# Substitutions in a nanobody against an ArnR1-like winged helix domain

A valine on a short loop, between a glycine and a glutamate, marked the site on this target, an ArnR1-like winged helix-turn-helix domain-containing protein from a Thorarchaeota archaeon. All structures and outcomes here were computed, and none was measured.

Target sequence: MSRKKVYRSKMRILADMMRAVQEAGVEGAGPTKILYAANLSHDRLTQYLEELLEKELITILDSNCSNKTYLLTDKGREFLREFVKVERFSEAFGIEI

Starting nanobody: QVQLQESGGGLVQAGGSLRLSCAASGSTGSIFAMGWYRQAPGKEREQVAGIFSRTDPTYADSVKGRFTISRDNDTVYLQMNSLKPEDTAVYYCAAVQESPLRKRVYKLYWGQGTQVTVSS

Predicted complex (target, then binder):
Amino acid sequence: MSRKKVYRSKMRILADMMRAVQEAGVEGAGPTKILYAANLSHDRLTQYLEELLEKELITILDSNCSNKTYLLTDKGREFLREFVKVERFSEAFGIEI
Amino acid sequence: QVQLQESGGGLVQAGGSLRLSCAASGSTGSIFAMGWYRQAPGKEREQVAGIFSRTDPTYADSVKGRFTISRDNDTVYLQMNSLKPEDTAVYYCAAVQESPLRKRVYKLYWGQGTQVTVSS
């Protein structure tokens, strides 16, 4: 009997990554923090970071250390605000996104 | 080169208040975000509060309801109320500005820190 699994949509995964970035504050979130907070494989992390950068939802923060971190752009913050509205709308009809 | 100057630290009794300020200078462009971090002896530096626009603040859970971050142009403030001994730390200002040399790359700058000591 197959176990109940809850797979996240791509939109949910990207939102989880962006929430991890937002919660890291002004210093930004490194790839390891995003990987664990969003429960990702390394291959998915790389793919989705590239997509978020291309879409200008996140940007690179260079602190003159060898480690780079990521910040949300203003566009990325707006995306998260709109995602919450979609979540609430879907929940009002009992639909999981 | 962005330079950050903190002020407003000092010694205060538990339950008291302090207001930190941090002015950024030497910038040729807009500062994208500003924030406050703190480091107590023997502990890692931790985020206290950040502000990415004039009206988009974030806070560590340990300070919510007691601390308020605000920003006026290139100056950021931290109003600290109901201070506790565990708030004792060096408080650092942080600022983020888009790199003039590389578009879509931002740079992080730190102040020298200001000591806050809360006695019981």
């Amino acid at each position: 009997m197959s176990r109940k699994k809850v797979y996240r949509s791509k939109m949910r995964i990207l939102a989880d990554m962006m929430r991890a970035v937002q919660e890291a504050g002004v210093e930004g979130a490194g790839p390891t923090k995003i990987l664990y907070a969003a429960n990702l494989s390394h291959d998915r992390l790389t793919q989705y970071l590239e997509e978020l950068l291309e879409k200008e939802l996140i940007t690179i923060l260079d602190s003159n250390c060898s480690n780079k971190t990521y910040l949300l752009t203003d566009k990325g913050r707006e995306f998260l605000r709109e995602f919450v509205k979609v979540e609430r709308f879907s929940e009002a009809f009992g639909i999981e996104i | 080169q962005v330079q950050l100057q903190e002020s407003g630290g000092g010694l205060v009794q538990a339950g008291g208040s302090l207001r930190l300020s941090c002015a950024a200078s030497g910038s040729t462009g807009s500062i994208f975000a500003m924030g406050w971090y703190r480091q107590a002896p023997g502990k890692e530096r931790e985020q206290v509060a950040g502000i990415f626009s004039r009206t988009d603040p974030t806070y560590a859970d340990s300070v919510k309801g007691r601390f308020t971050i605000s920003r006026d142009n290139d100056t950021v403030y931290l109003q600290m109320n109901s201070l506790k001994p565990e708030d004792t730390a060096v408080y650092y200002c942080a600022a983020v500005q888009e790199s003039p040399l590389r578009k879509r790359v931002y740079k992080l700058y730190w102040g020298q820190g200001t000591q806050v000591t809360v006695s019981s």

Numbering is sequential along each chain, without an antibody scheme. The nanobody's framework and CDR2 initially met the target loop carrying V26 and E27, while CDR3 ran along the target's T59–D62 strand. Each candidate was compared with the template, the best design up to then. Substitutions always refer to the binder.

## S53G and T58Q

This CDR2 pair gave a predicted gain and became the template. Position 53 had no steady contact either way. Q58 lay against target Q22 and hydrogen-bonded to its backbone, plausibly because glutamine reaches farther than threonine. Binder D56 also gained a salt bridge to target R81.

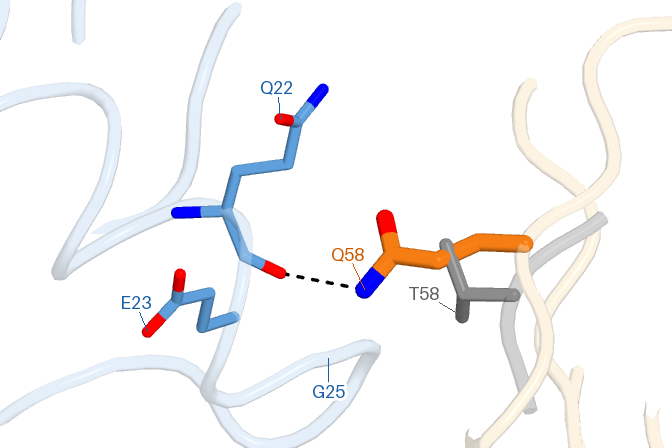
T58Q near target Q22, E23 and G25, with the old side chain gray, the new one orange and target residues blue. Throughout, dashed lines are the polar contacts of just the one model drawn; a bond that most other predictions lack is treated as absent in the text.

## G35D and R104K

A large predicted loss followed. D35 in CDR1 pressed a carboxylate against target V26, a poor chemical match. In CDR3, K104 lost arginine's hydrogen bonds to the backbone of target L53, T59 and I60. Either substitution could have been responsible.

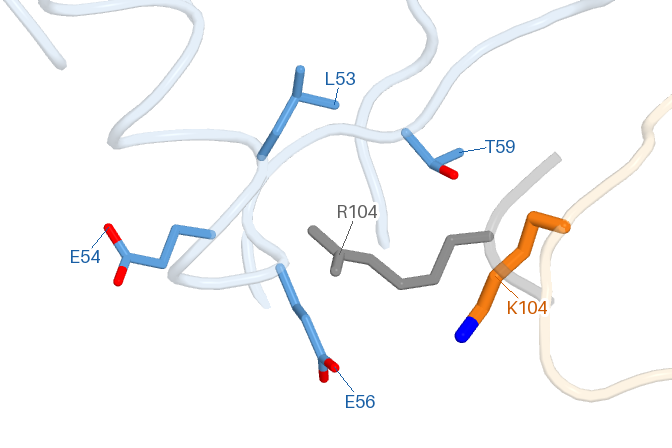
R104K with target L53, E54, E56 and T59.

## D56V and Y106T

The candidate showed a large predicted loss. Valine gave up D56's salt bridges to target R77 and R81. T106 kept the backbone pairing with target I60 and D62 and added a hydrogen bond, so the missing charge was the more visible cost.

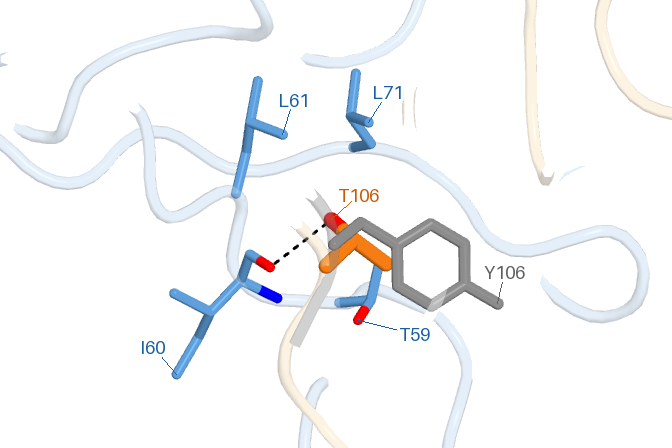
Y106T beside target T59, I60, L61 and L71.

## Y106V and L108V

Two valines in CDR3 brought a large predicted loss. The complex could not be modelled with confidence, leaving no new contacts to read. Both original residues had paired with the target strand, and shorter side chains may have supported that pairing poorly.

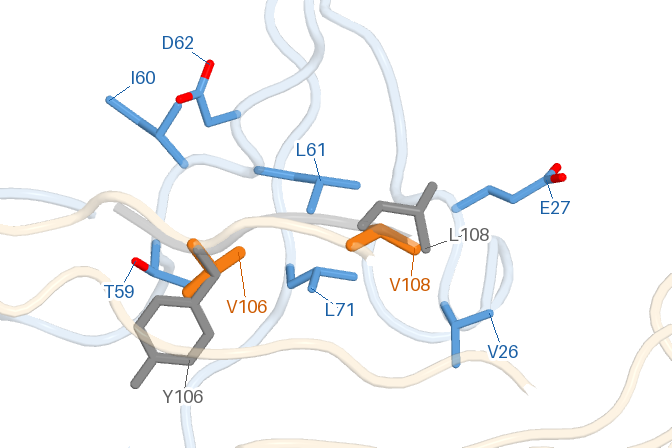
Y106V and L108V with target V26, E27, T59–D62 and L71.

## R54F and P57T

These substitutions produced a predicted gain and were carried forward. Neither CDR2 position held a steady target contact before or after. Binder F32 gained contact with target D74, while Q58 no longer rested against target Q22. The contacts did not explain the result.

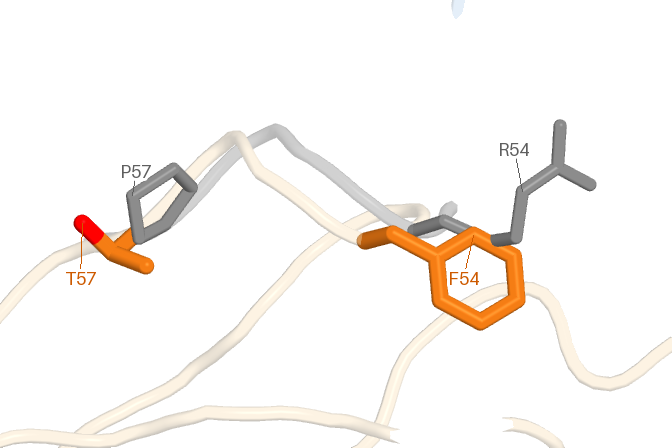
R54F and P57T, with no target residue close enough to draw.

## F52Y and D56R

The outcome was a large predicted loss. Y52 kept phenylalanine's contacts with target V26 and R77 and added a hydrogen bond. R56, however, put a positive charge beside target R77 and R81, where aspartate had formed salt bridges. Repulsion was the likely cause.

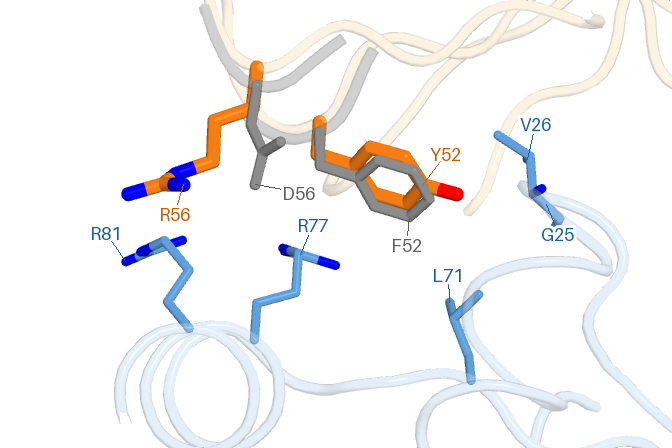
F52Y and D56R with target G25, V26, L71, R77 and R81.

## Q58N and K103R

This pair registered a predicted loss. Q58 had hydrogen-bonded to target R77 and the Q22 backbone, whereas asparagine, one methylene shorter, only grazed target G25. Position 103 had no steady contact in either form, which pointed to the lost reach at 58.

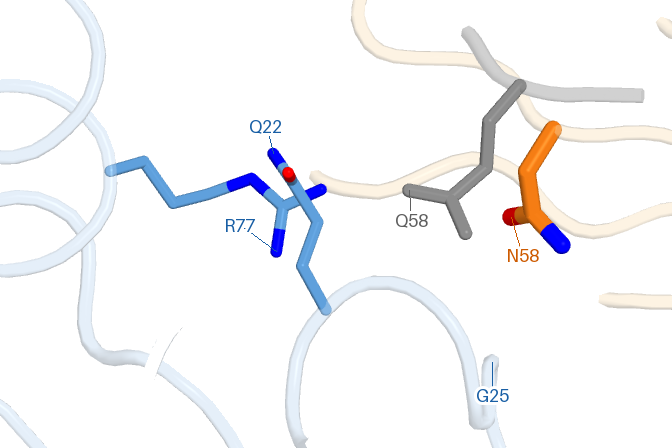
Q58N near target Q22, G25 and R77.

## F52I and R104K

Together these caused a large predicted loss. I52 still touched target R77 but lost V26, and binder Y37 lost hydrogen bonds to the backbone of target A24 and V26. K104 kept its backbone bond to target T59 and gained a salt bridge to target E56. A looser hold on the loop may have outweighed that addition.

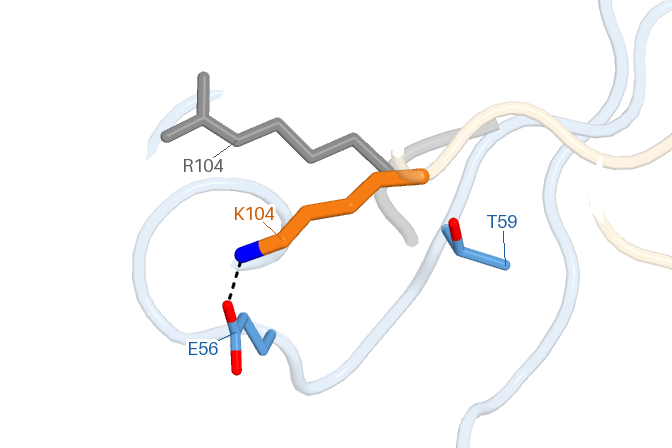
R104K beside target E56 and T59.

## F52D and Y106N

A large predicted loss resulted here, and no reliable binding arrangement emerged. Small polar residues had replaced the rings covering target V26, R77 and T59, but their separate effects could not be read.

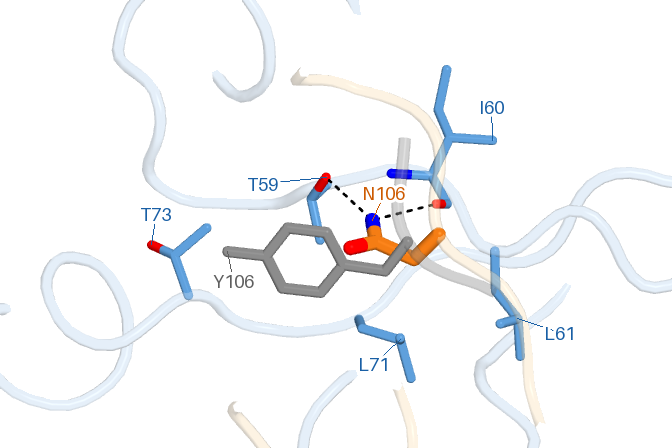
Y106N with target T59, I60, L61, L71 and T73.

## F32W and V96I

Enlarging both residues led to a large predicted loss. F32 in CDR1 had rested on target L71, T73 and D74, whereas tryptophan only brushed that patch. I96 kept valine's contacts with target V26, L61 and L71, but binder L108 lost its backbone pairing with target D62. The extra bulk may have displaced CDR3.

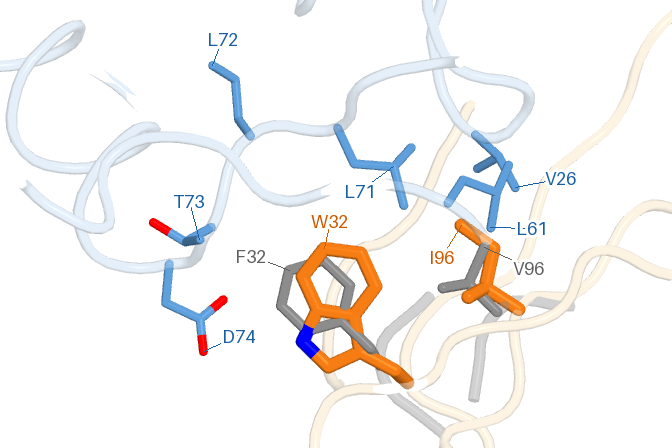
V96I and F32W with target V26, L61 and L71–D74.

## Q58Y and Y106N

This candidate took a large predicted loss. Y58 traded its bonds to target Q22 and R77 for contacts with G25 and the V26 backbone. N106 kept the strand pairing and added hydrogen bonds to target T59 and I60. Binder F32 lost target T73 and D74, suggesting a wider shift that the new bonds did not offset.

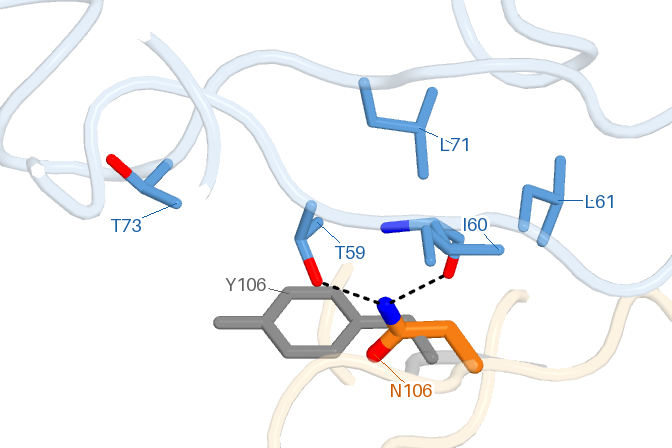
Y106N near target T59, I60, L61, L71 and T73.

## V105R and L108M

The result was a predicted loss. R105, replacing a lightly engaged valine, formed a salt bridge with target D62 but approached the like charge of K68. M108 touched target V26, E27 and L61 yet lost leucine's S63 contact and backbone pairing with D62, possibly loosening the strand.

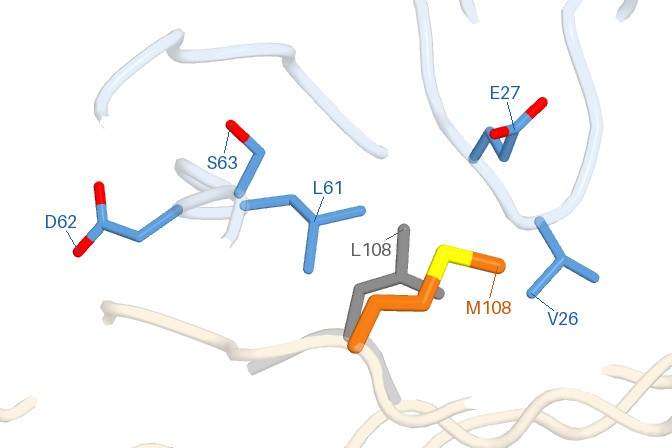
L108M with target V26, E27, L61, D62 and S63.

## Q58E and V96A

Predicted binding was essentially unchanged, and the template stayed. E58 hydrogen-bonded to target Q22 and turned the R77 contact into a salt bridge. A96 largely withdrew from target V26, L61 and L71. The effects may have cancelled, or both may have been small.

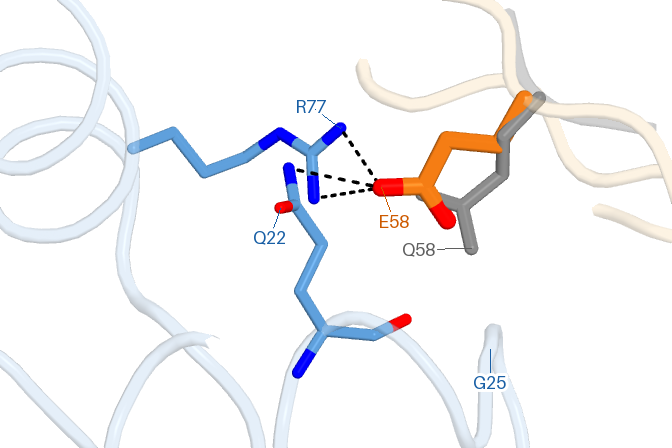
Q58E beside target Q22, G25 and R77.

## V96A and E98R

This CDR3 pair delivered a predicted gain and became the template. A96 again made only faint contacts. E98 had lacked a steady partner, whereas R98 formed a salt bridge with target D74. Binder R104 also gained one with target E50. Since V96A had brought no gain alongside Q58E, the charge reversal was the likelier contributor.

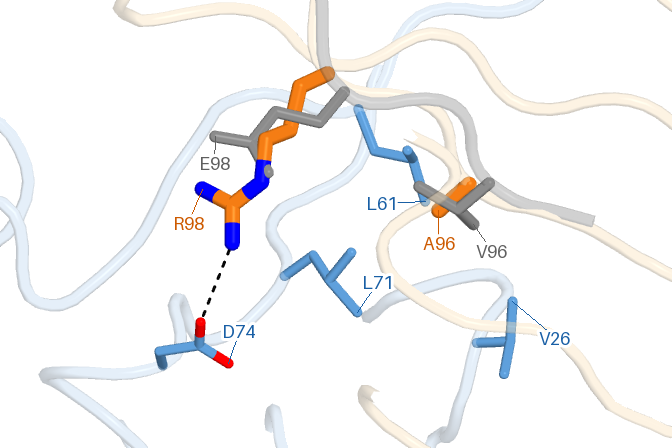
V96A and E98R with target V26, L61, L71 and D74.

## F32Y and Y106F

Adding one hydroxyl and removing another left the prediction about level, so neither was kept. Y32 retained its contacts and added hydrogen bonds to the backbone of target L72, T73 and D74. F106 reproduced tyrosine's contacts with the target strand, suggesting that this hydroxyl was dispensable.

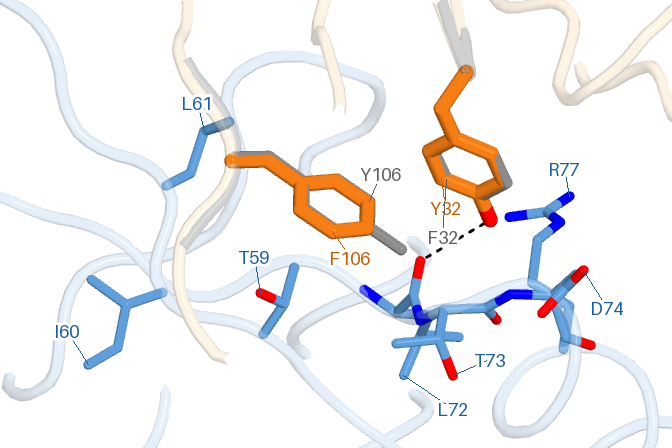
F32Y and Y106F with target T59–L61, L72–D74 and R77.

## A94L and L108E

These substitutions incurred a large predicted loss. L94 made firmer contact with target V26 than alanine had. E108 lost target V26, E27 and the backbone pairing with D62. A carboxylate probably suited this greasy spot between two acidic residues poorly, though crowding by L94 remained possible.

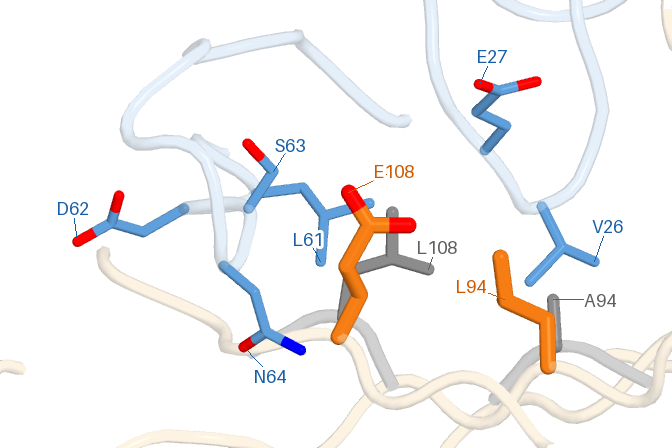
L108E and A94L with target V26, E27 and L61–N64.

## G50N and R104Y

A predicted loss came from this pair. N50 in CDR2 added contacts with target G25 and V26, while binder A33 lost its V26 contact. Y104 kept the backbone bonds to target T59 and I60 but gave up arginine's E50 salt bridge and L53 contact, a plausible cost.

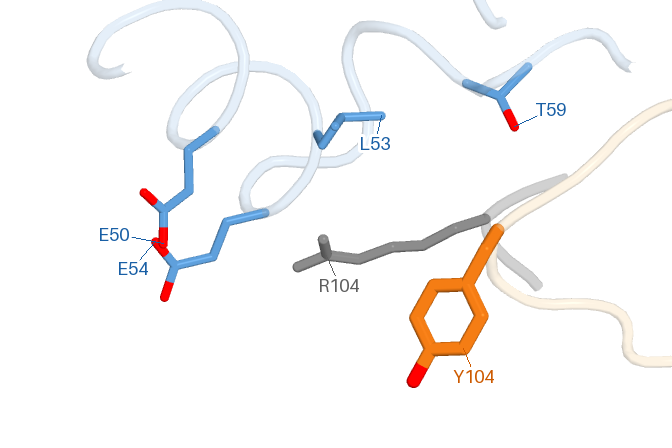
R104Y near target E50, L53, E54 and T59.

## The resulting design

The best design was the template formed by V96A and E98R, which also carried S53G, R54F, P57T and T58Q. It showed a large predicted gain over the start, with a confidently modelled interface.

Final sequence: QVQLQESGGGLVQAGGSLRLSCAASGSTGSIFAMGWYRQAPGKEREQVAGIFGFTDTQYADSVKGRFTISRDNDTVYLQMNSLKPEDTAVYYCAAAQRSPLRKRVYKLYWGQGTQVTVSS

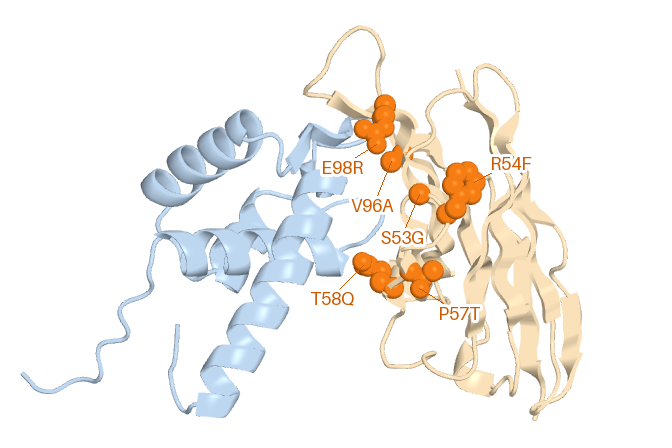
The final complex, with the target pale blue, the binder pale orange and side chains differing from the start as orange spheres.

## What the predictions favored

Substitutions came in pairs, so preferences at single positions remain inferences. The predictions favored CDR3 backbone pairing with the target's T59–D62 strand, supported by arginine at 104, an aromatic ring at 106 and leucine at 108. Around target V26 they favored F52 and small residues at binder 35, 50, 94 and 96. Framework Y37, R45 and W110 engaged target E27 but were never varied. Phenylalanine or tyrosine at 32 suited the target's L71–D74 patch.

Complementary charges were favored around this core: D56 facing target R77 and R81, R98 facing target D74, and R104 facing target E50. Position 58 suited glutamine or glutamate, long enough to span target Q22 and R77.

The predictions argued against a positive charge at 56, acids beside target V26, tryptophan at 32 and small side chains at 106. Added hydrogen bonds or salt bridges often failed to compensate when existing contacts with the loop or strand were lost.